Nanobody substitutions against a Smr/MutS family protein from Myxococcia

Target sequence: MPPPAGGRAFVSPSKAAEPLLLEREANGLVLGKRPKAHRSILDALEDPRLEVDAKCDLHGHTAREAEREVLRFVRECQSRGKRWVLIIVGKGKHSAGGKPTLQSSVADALAKRAPARYVLAFRTAPRHLGGAGALVARLVDRL

Starting nanobody, numbered sequentially rather than by an antibody scheme: QVQLQESGGGLVQPGGSLRLSCAASGTFFRFSTMGWYRQAPGKERELVASILSTGAAKYAESVEGRFTISRDNVKNTLYLQMNSLKPEDTAMYYCRDSYTDSWGQGTQVTVSS

The two are predicted to dock like this:
């Protein structure tokens, strides 16, 4: 069984996390997940009654600012035992100059090796949590 | 339990300045995105300024260049320096902690001659 230490990042830091697998739909929906993310976690990300433990509001900030903030946010939330978190990115209707939306940039950031140490899966939030204006994430359990 | 307490509002003449403060307790302030919102009578609440835990700030177009958001992570206090105030800045101003999605009760700012 390859490293459950991914869920024990603080116990076995010698193993680098792999980037999350990103799936993107033409309609703008995104899903990021570990290769063998449990189906129950993926199903919960779409649950219309999902409640979150903490929120991070990035809307209106640049992609670079948001990348730094979201890494700090997921790391700190994971260390405090938060399981479900919301990352607010805004709808992105007016990305200047045809640049990627903030949602797209933050999804790319969350999938990188450093934040991936703390994240099991994330996706475009269900409607009650802001839909395309947000991402919802399930974090690695605290040991 | 999160508590946010705004202060520093008041009556000021056009062109004047005010500094709002928001004292936070019961939140993880130094890791939270904080913001100031305002609501004028009959209007929807709108974002004025937002500041990330790293210190990066963003402003509504209507206040950029006149207002400055800042934070003191030692005192767990959020600030809004408002310069060159205009009558259209008249509103109830609210502090928000995005981490817990909590709001203060607001402080009134009135700009009139």

All structures and changes in binding here are predictions, not measurements.

Round 1. What comes of S50Y/S53T, when the binder's S50 hydrogen-bonds to target H61 and its S53 to target E69 and R72? Prediction: The pair falls far behind the starting design, which remains the baseline. No reliable pose emerges, and the effects of the two substitutions cannot be separated.

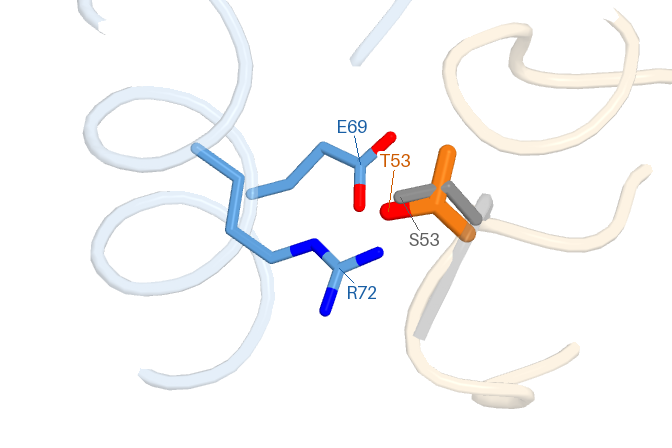
S53T overlaid on the earlier design's pose, with the old side chain gray, the new one orange, and target E69 and R72 blue. In every panel, a dashed line is a polar contact in that particular model; the text counts only contacts that most of the models share.

Round 2. Binder R30 grazes target R72, while binder S98 brushes target K55, C56 and D57. How does R30S/S98G fare? Prediction: Binding is expected to stay about the same, so the baseline stands. The S30 backbone hydrogen-bonds to R72 and G98 just reaches K55, but binder T33 loses its hydrogen bond to target E69. Gains and losses may cancel.

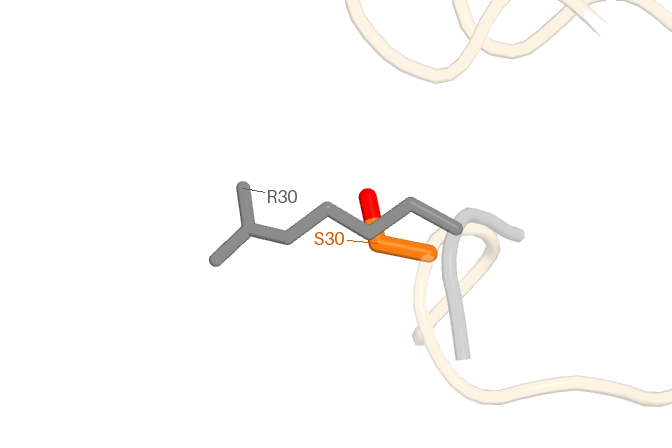
Close-up of R30S on the binder.

Round 3. What if S98W puts a large aromatic group in CDR3, where serine lightly touches target K55, C56 and D57? Prediction: The variant is predicted to bind worse. Tryptophan may crowd this target strand, though there is no dependable pose to confirm it.

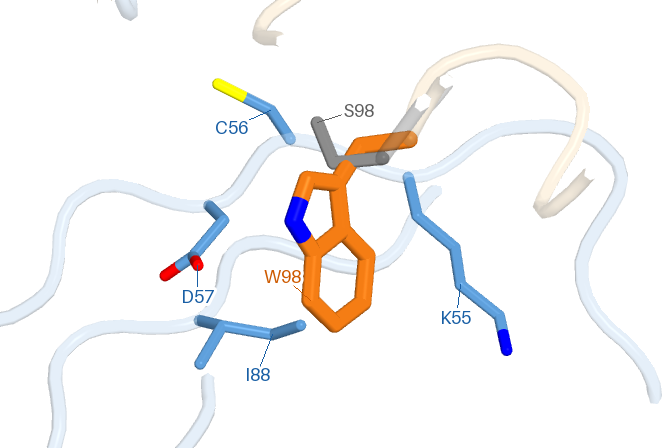
S98W with target K55, C56, D57 and I88.

Round 4. In CDR1, F28 rests against target E76 and R80. What does F28D do? Prediction: It comes out ahead and becomes the baseline. D28 keeps contact with R80 and forms a salt bridge to it, although binder T33 loses its hydrogen bond to the backbone of target D57. A carboxylate probably suits this helical arginine better than a phenyl ring does.

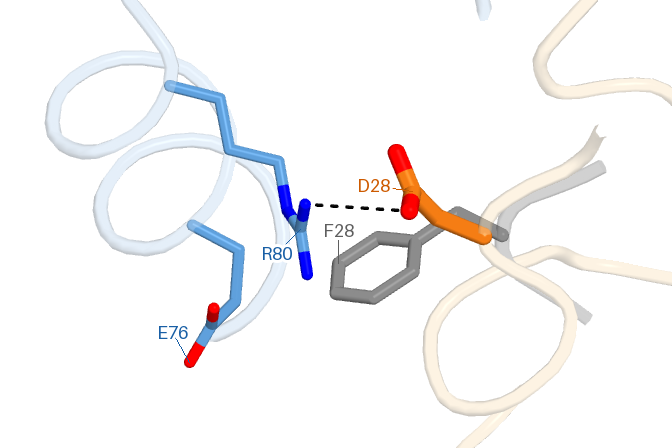
F28D with target E76 and R80.

Round 5. Binder S50 hydrogen-bonds to target H61, and binder L52 lies against target H61, E65 and E69. What follows from S50T/L52D? Prediction: The pair is predicted to diminish binding sharply. The complex cannot be modelled with confidence. Aspartate beside two glutamates would plausibly be repelled, but the threonine may also contribute.

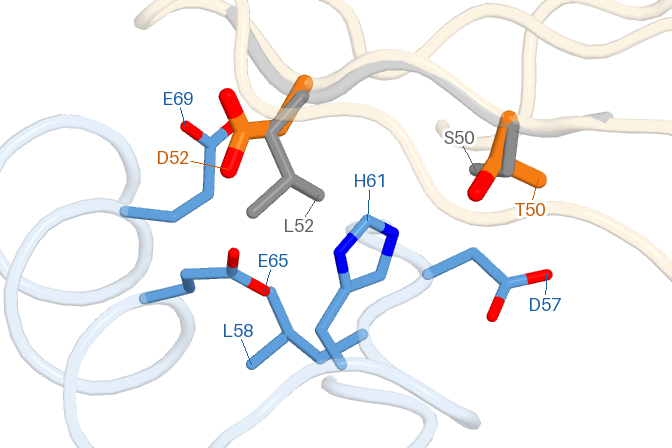
S50T/L52D overlaid on the earlier pose, with target D57, L58, H61, E65 and E69.

Round 6. How does Y99S affect a CDR3 tyrosine that nestles against target A54, F73 and C77 and bonds backbone to backbone with target K55? Prediction: It comes out behind the baseline. S99 hydrogen-bonds to the K55 backbone, but the ring's contacts disappear, as does the salt bridge from binder R96 to target D57. Serine is probably too small to cover this nonpolar patch.

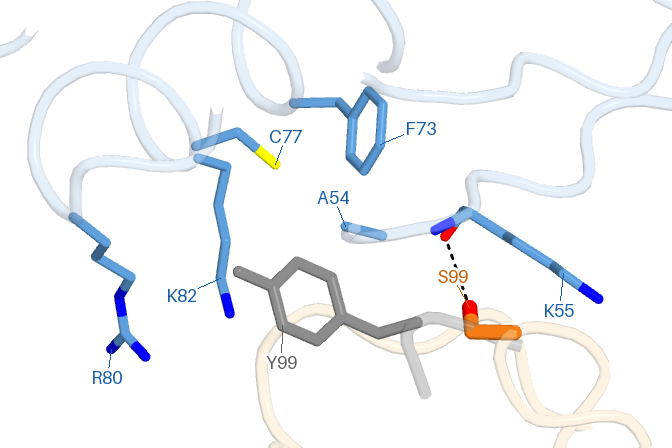
Y99S with target A54, K55, F73, C77, R80 and K82.

Round 7. In CDR2, S53 hydrogen-bonds to target E69 through both backbone and side chain. What happens with S53P? Prediction: This design is predicted to bind far worse, and its placement on the target is uncertain. Proline has neither a backbone NH nor a hydroxyl, so it likely forfeits both bonds.

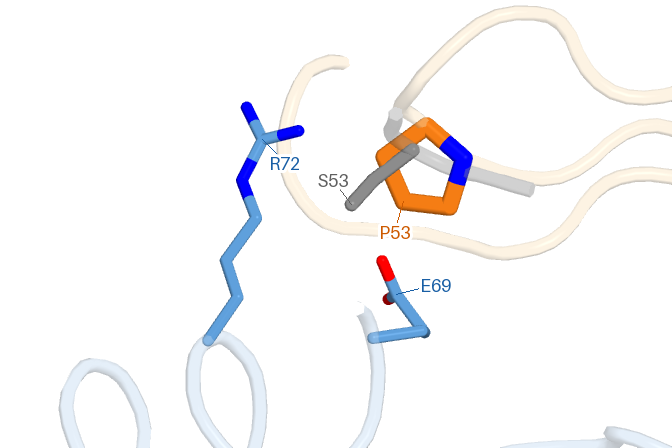
S53P with target E69 and R72.

Round 8. In the baseline carrying D28, binder R30 sits near target R80, another positive residue. What does R30S do alone? Prediction: It is predicted to boost binding and joins F28D in the baseline. S30 only skims target R72, so relief of charge repulsion is the likely benefit. Round 2 differs in having both F28 and G98, either of which could explain the contrast.

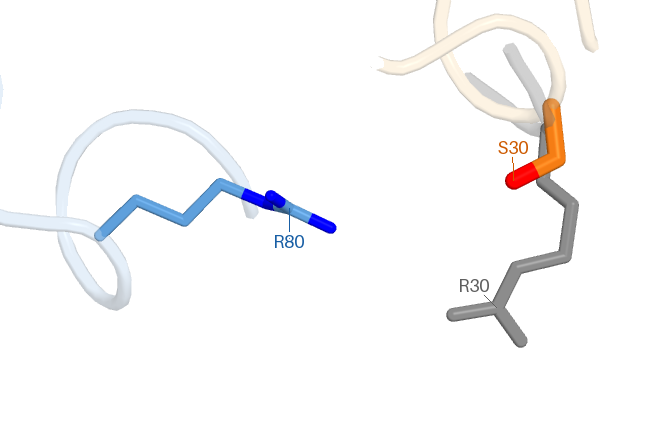
R30S with target R80.

Round 9. What about S98I, a branched hydrophobic residue in place of the serine that grazes target K55, C56 and D57? Prediction: The substitution comes out behind. I98 presses against K55 and D57, and binder K58 gains contact with target H59. However, binder T33 no longer rests on D57, and both the R96 salt bridge to D57 and the S50 hydrogen bond to target H61 vanish. The added bulk seems to unsettle neighbouring contacts.

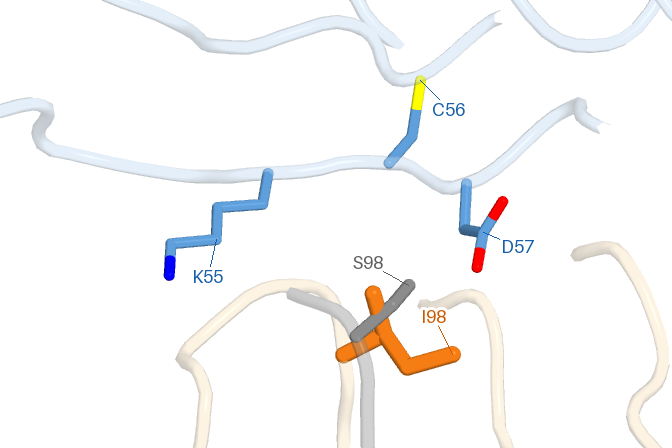
S98I with target K55, C56 and D57.

Round 10. How does S98K fare, with a long, positive side chain replacing that same light contact with target K55, C56 and D57? Prediction: Much worse binding is predicted, with no trustworthy pose. Lysine might in principle pair with D57, but crowding or repulsion from K55 may outweigh any attraction.

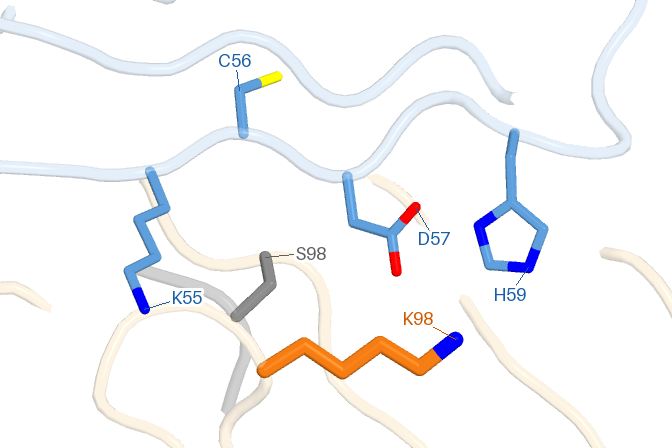
S98K with target K55, C56, D57 and H59.

Round 11. Binder S53 now hydrogen-bonds to both E69 and R72 on the target helix. What is the effect of S53E? Prediction: It lands far behind the baseline. No bound arrangement is reliable, but replacing a small hydrogen-bond donor with a longer, negative side chain probably repels E69, despite the nearby R72.

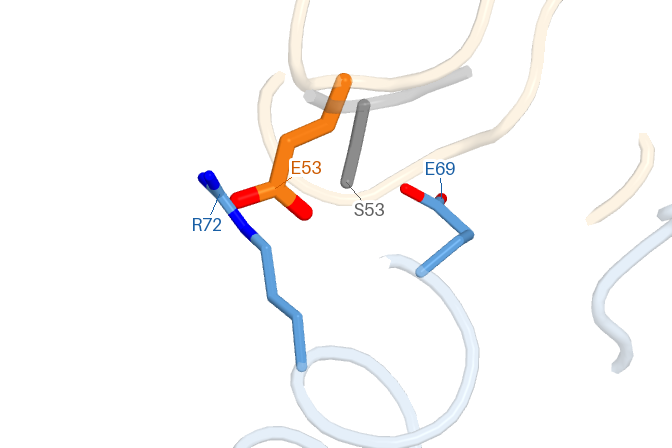
S53E overlaid on the earlier pose, with target E69 and R72.

Round 12. What happens when S50V replaces the serine that hydrogen-bonds to target H61? Prediction: Valine is predicted to diminish binding greatly. The pose is left unresolved, but a branched, nonpolar side chain cannot make that bond, which suggests that H61 needs a well-placed polar partner.

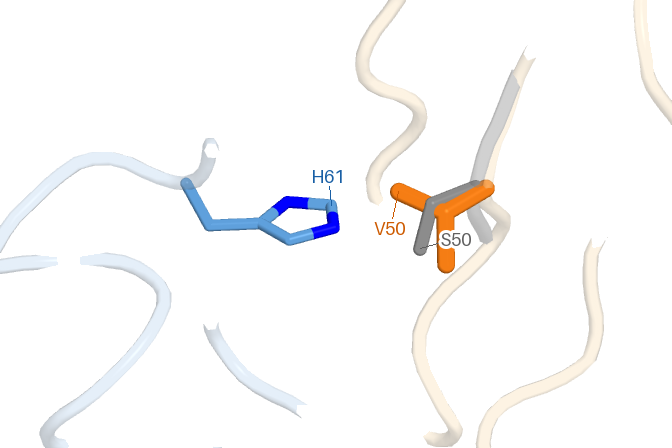
S50V overlaid on the earlier pose, with target H61.

Round 13. Binder L52 fits against target H61, E65 and E69. What does L52M, an exchange between hydrophobic residues, bring? Prediction: The variant comes out far behind. M52 keeps those neighbours and also reaches target L58, so the contacts do not explain the result.

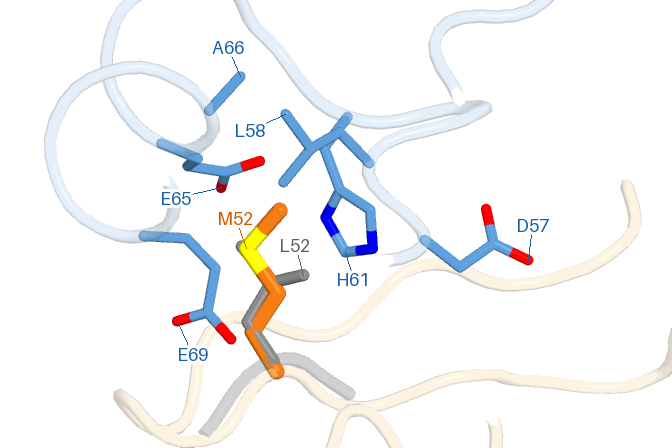
L52M with target D57, L58, H61, E65, A66 and E69.

Round 14. Binder S50 hydrogen-bonds to target H61, and binder D101 lies against target K55 in a salt bridge. Where does S50H/D101S lead? Prediction: The pair is predicted to bind better, and both substitutions enter the baseline. H50 preserves the bond to H61 and adds contact with target D57, while S101 hydrogen-bonds to K55. Binder T33 now bonds to the D57 backbone and leans on target E69, reversing its earlier roles, and binder R96 loses its salt bridge. Histidine may help by filling space while staying polar, but neither substitution is tested alone.

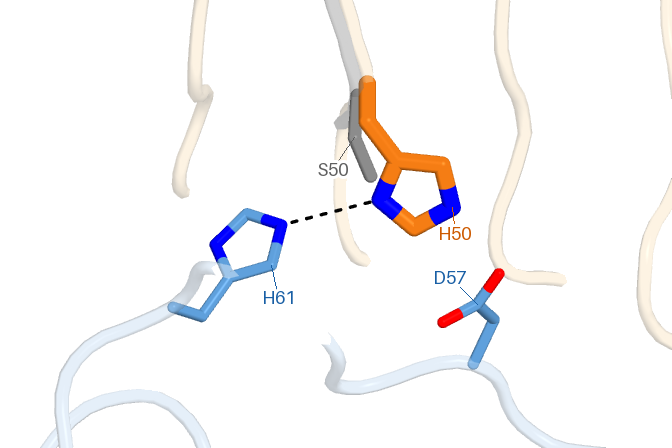
S50H with target D57 and H61.

Round 15. Binder D28 forms a salt bridge with target R80, and binder L52 contacts target H61, E65 and E69. What results from D28Y/L52I? Prediction: The pair comes out far behind the baseline. Y28 finds no stable partner, and I52 no longer reaches E65. Among other shifts, binder T33 and T54 lose contacts with E69, while binder T27 gains a hydrogen bond to R80. The missing salt bridge and the altered shape at position 52 could each be responsible.

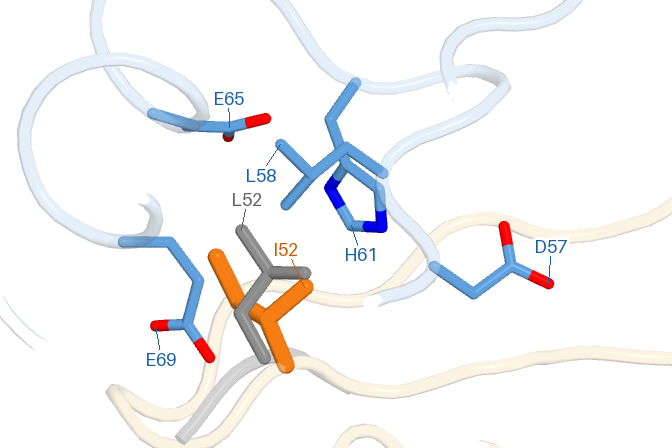
L52I with target D57, L58, H61, E65 and E69.

The best design overall is the baseline from round 14, carrying F28D/R30S/S50H/D101S. It is predicted to bind far better than the starting nanobody, and its interface is modelled with confidence.

Final sequence: QVQLQESGGGLVQPGGSLRLSCAASGTDFSFSTMGWYRQAPGKERELVAHILSTGAAKYAESVEGRFTISRDNVKNTLYLQMNSLKPEDTAMYYCRDSYTSSWGQGTQVTVSS

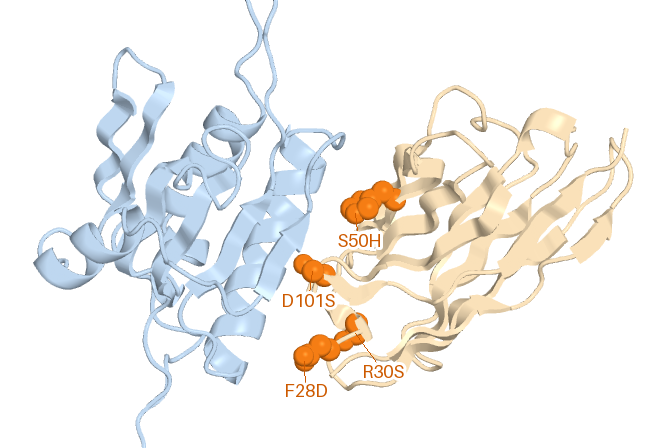
The final complex, with the target pale blue, the binder pale orange and side chains that differ from the start as orange spheres.

What does this target want from a binder? In CDR1, the predictions favor an acidic residue at position 28 to pair with target R80, and a small neutral one at 30 rather than a competing positive charge. Binder F31 covers target E76 and R80, and binder T33 spans target D57 and E69, though neither is varied here.

In CDR2, they favor a polar partner for target H61 at position 50, either serine or histidine, the latter tested only alongside S101. Leucine is preferred at 52, against target H61, E65 and E69, where even methionine is predicted to bind far worse. Serine at 53 supplies hydrogen bonds to target E69 and R72.

In CDR3, they favor a small residue at 98 and tyrosine at 99, its ring covering target A54, F73 and C77. Position 101 can meet target K55 with a hydrogen bond instead of a salt bridge, at least with H50 present. The predictions argue against valine at binder position 50, replacing L52, proline or glutamate at 53, bulk at 98, and removing the ring at 99.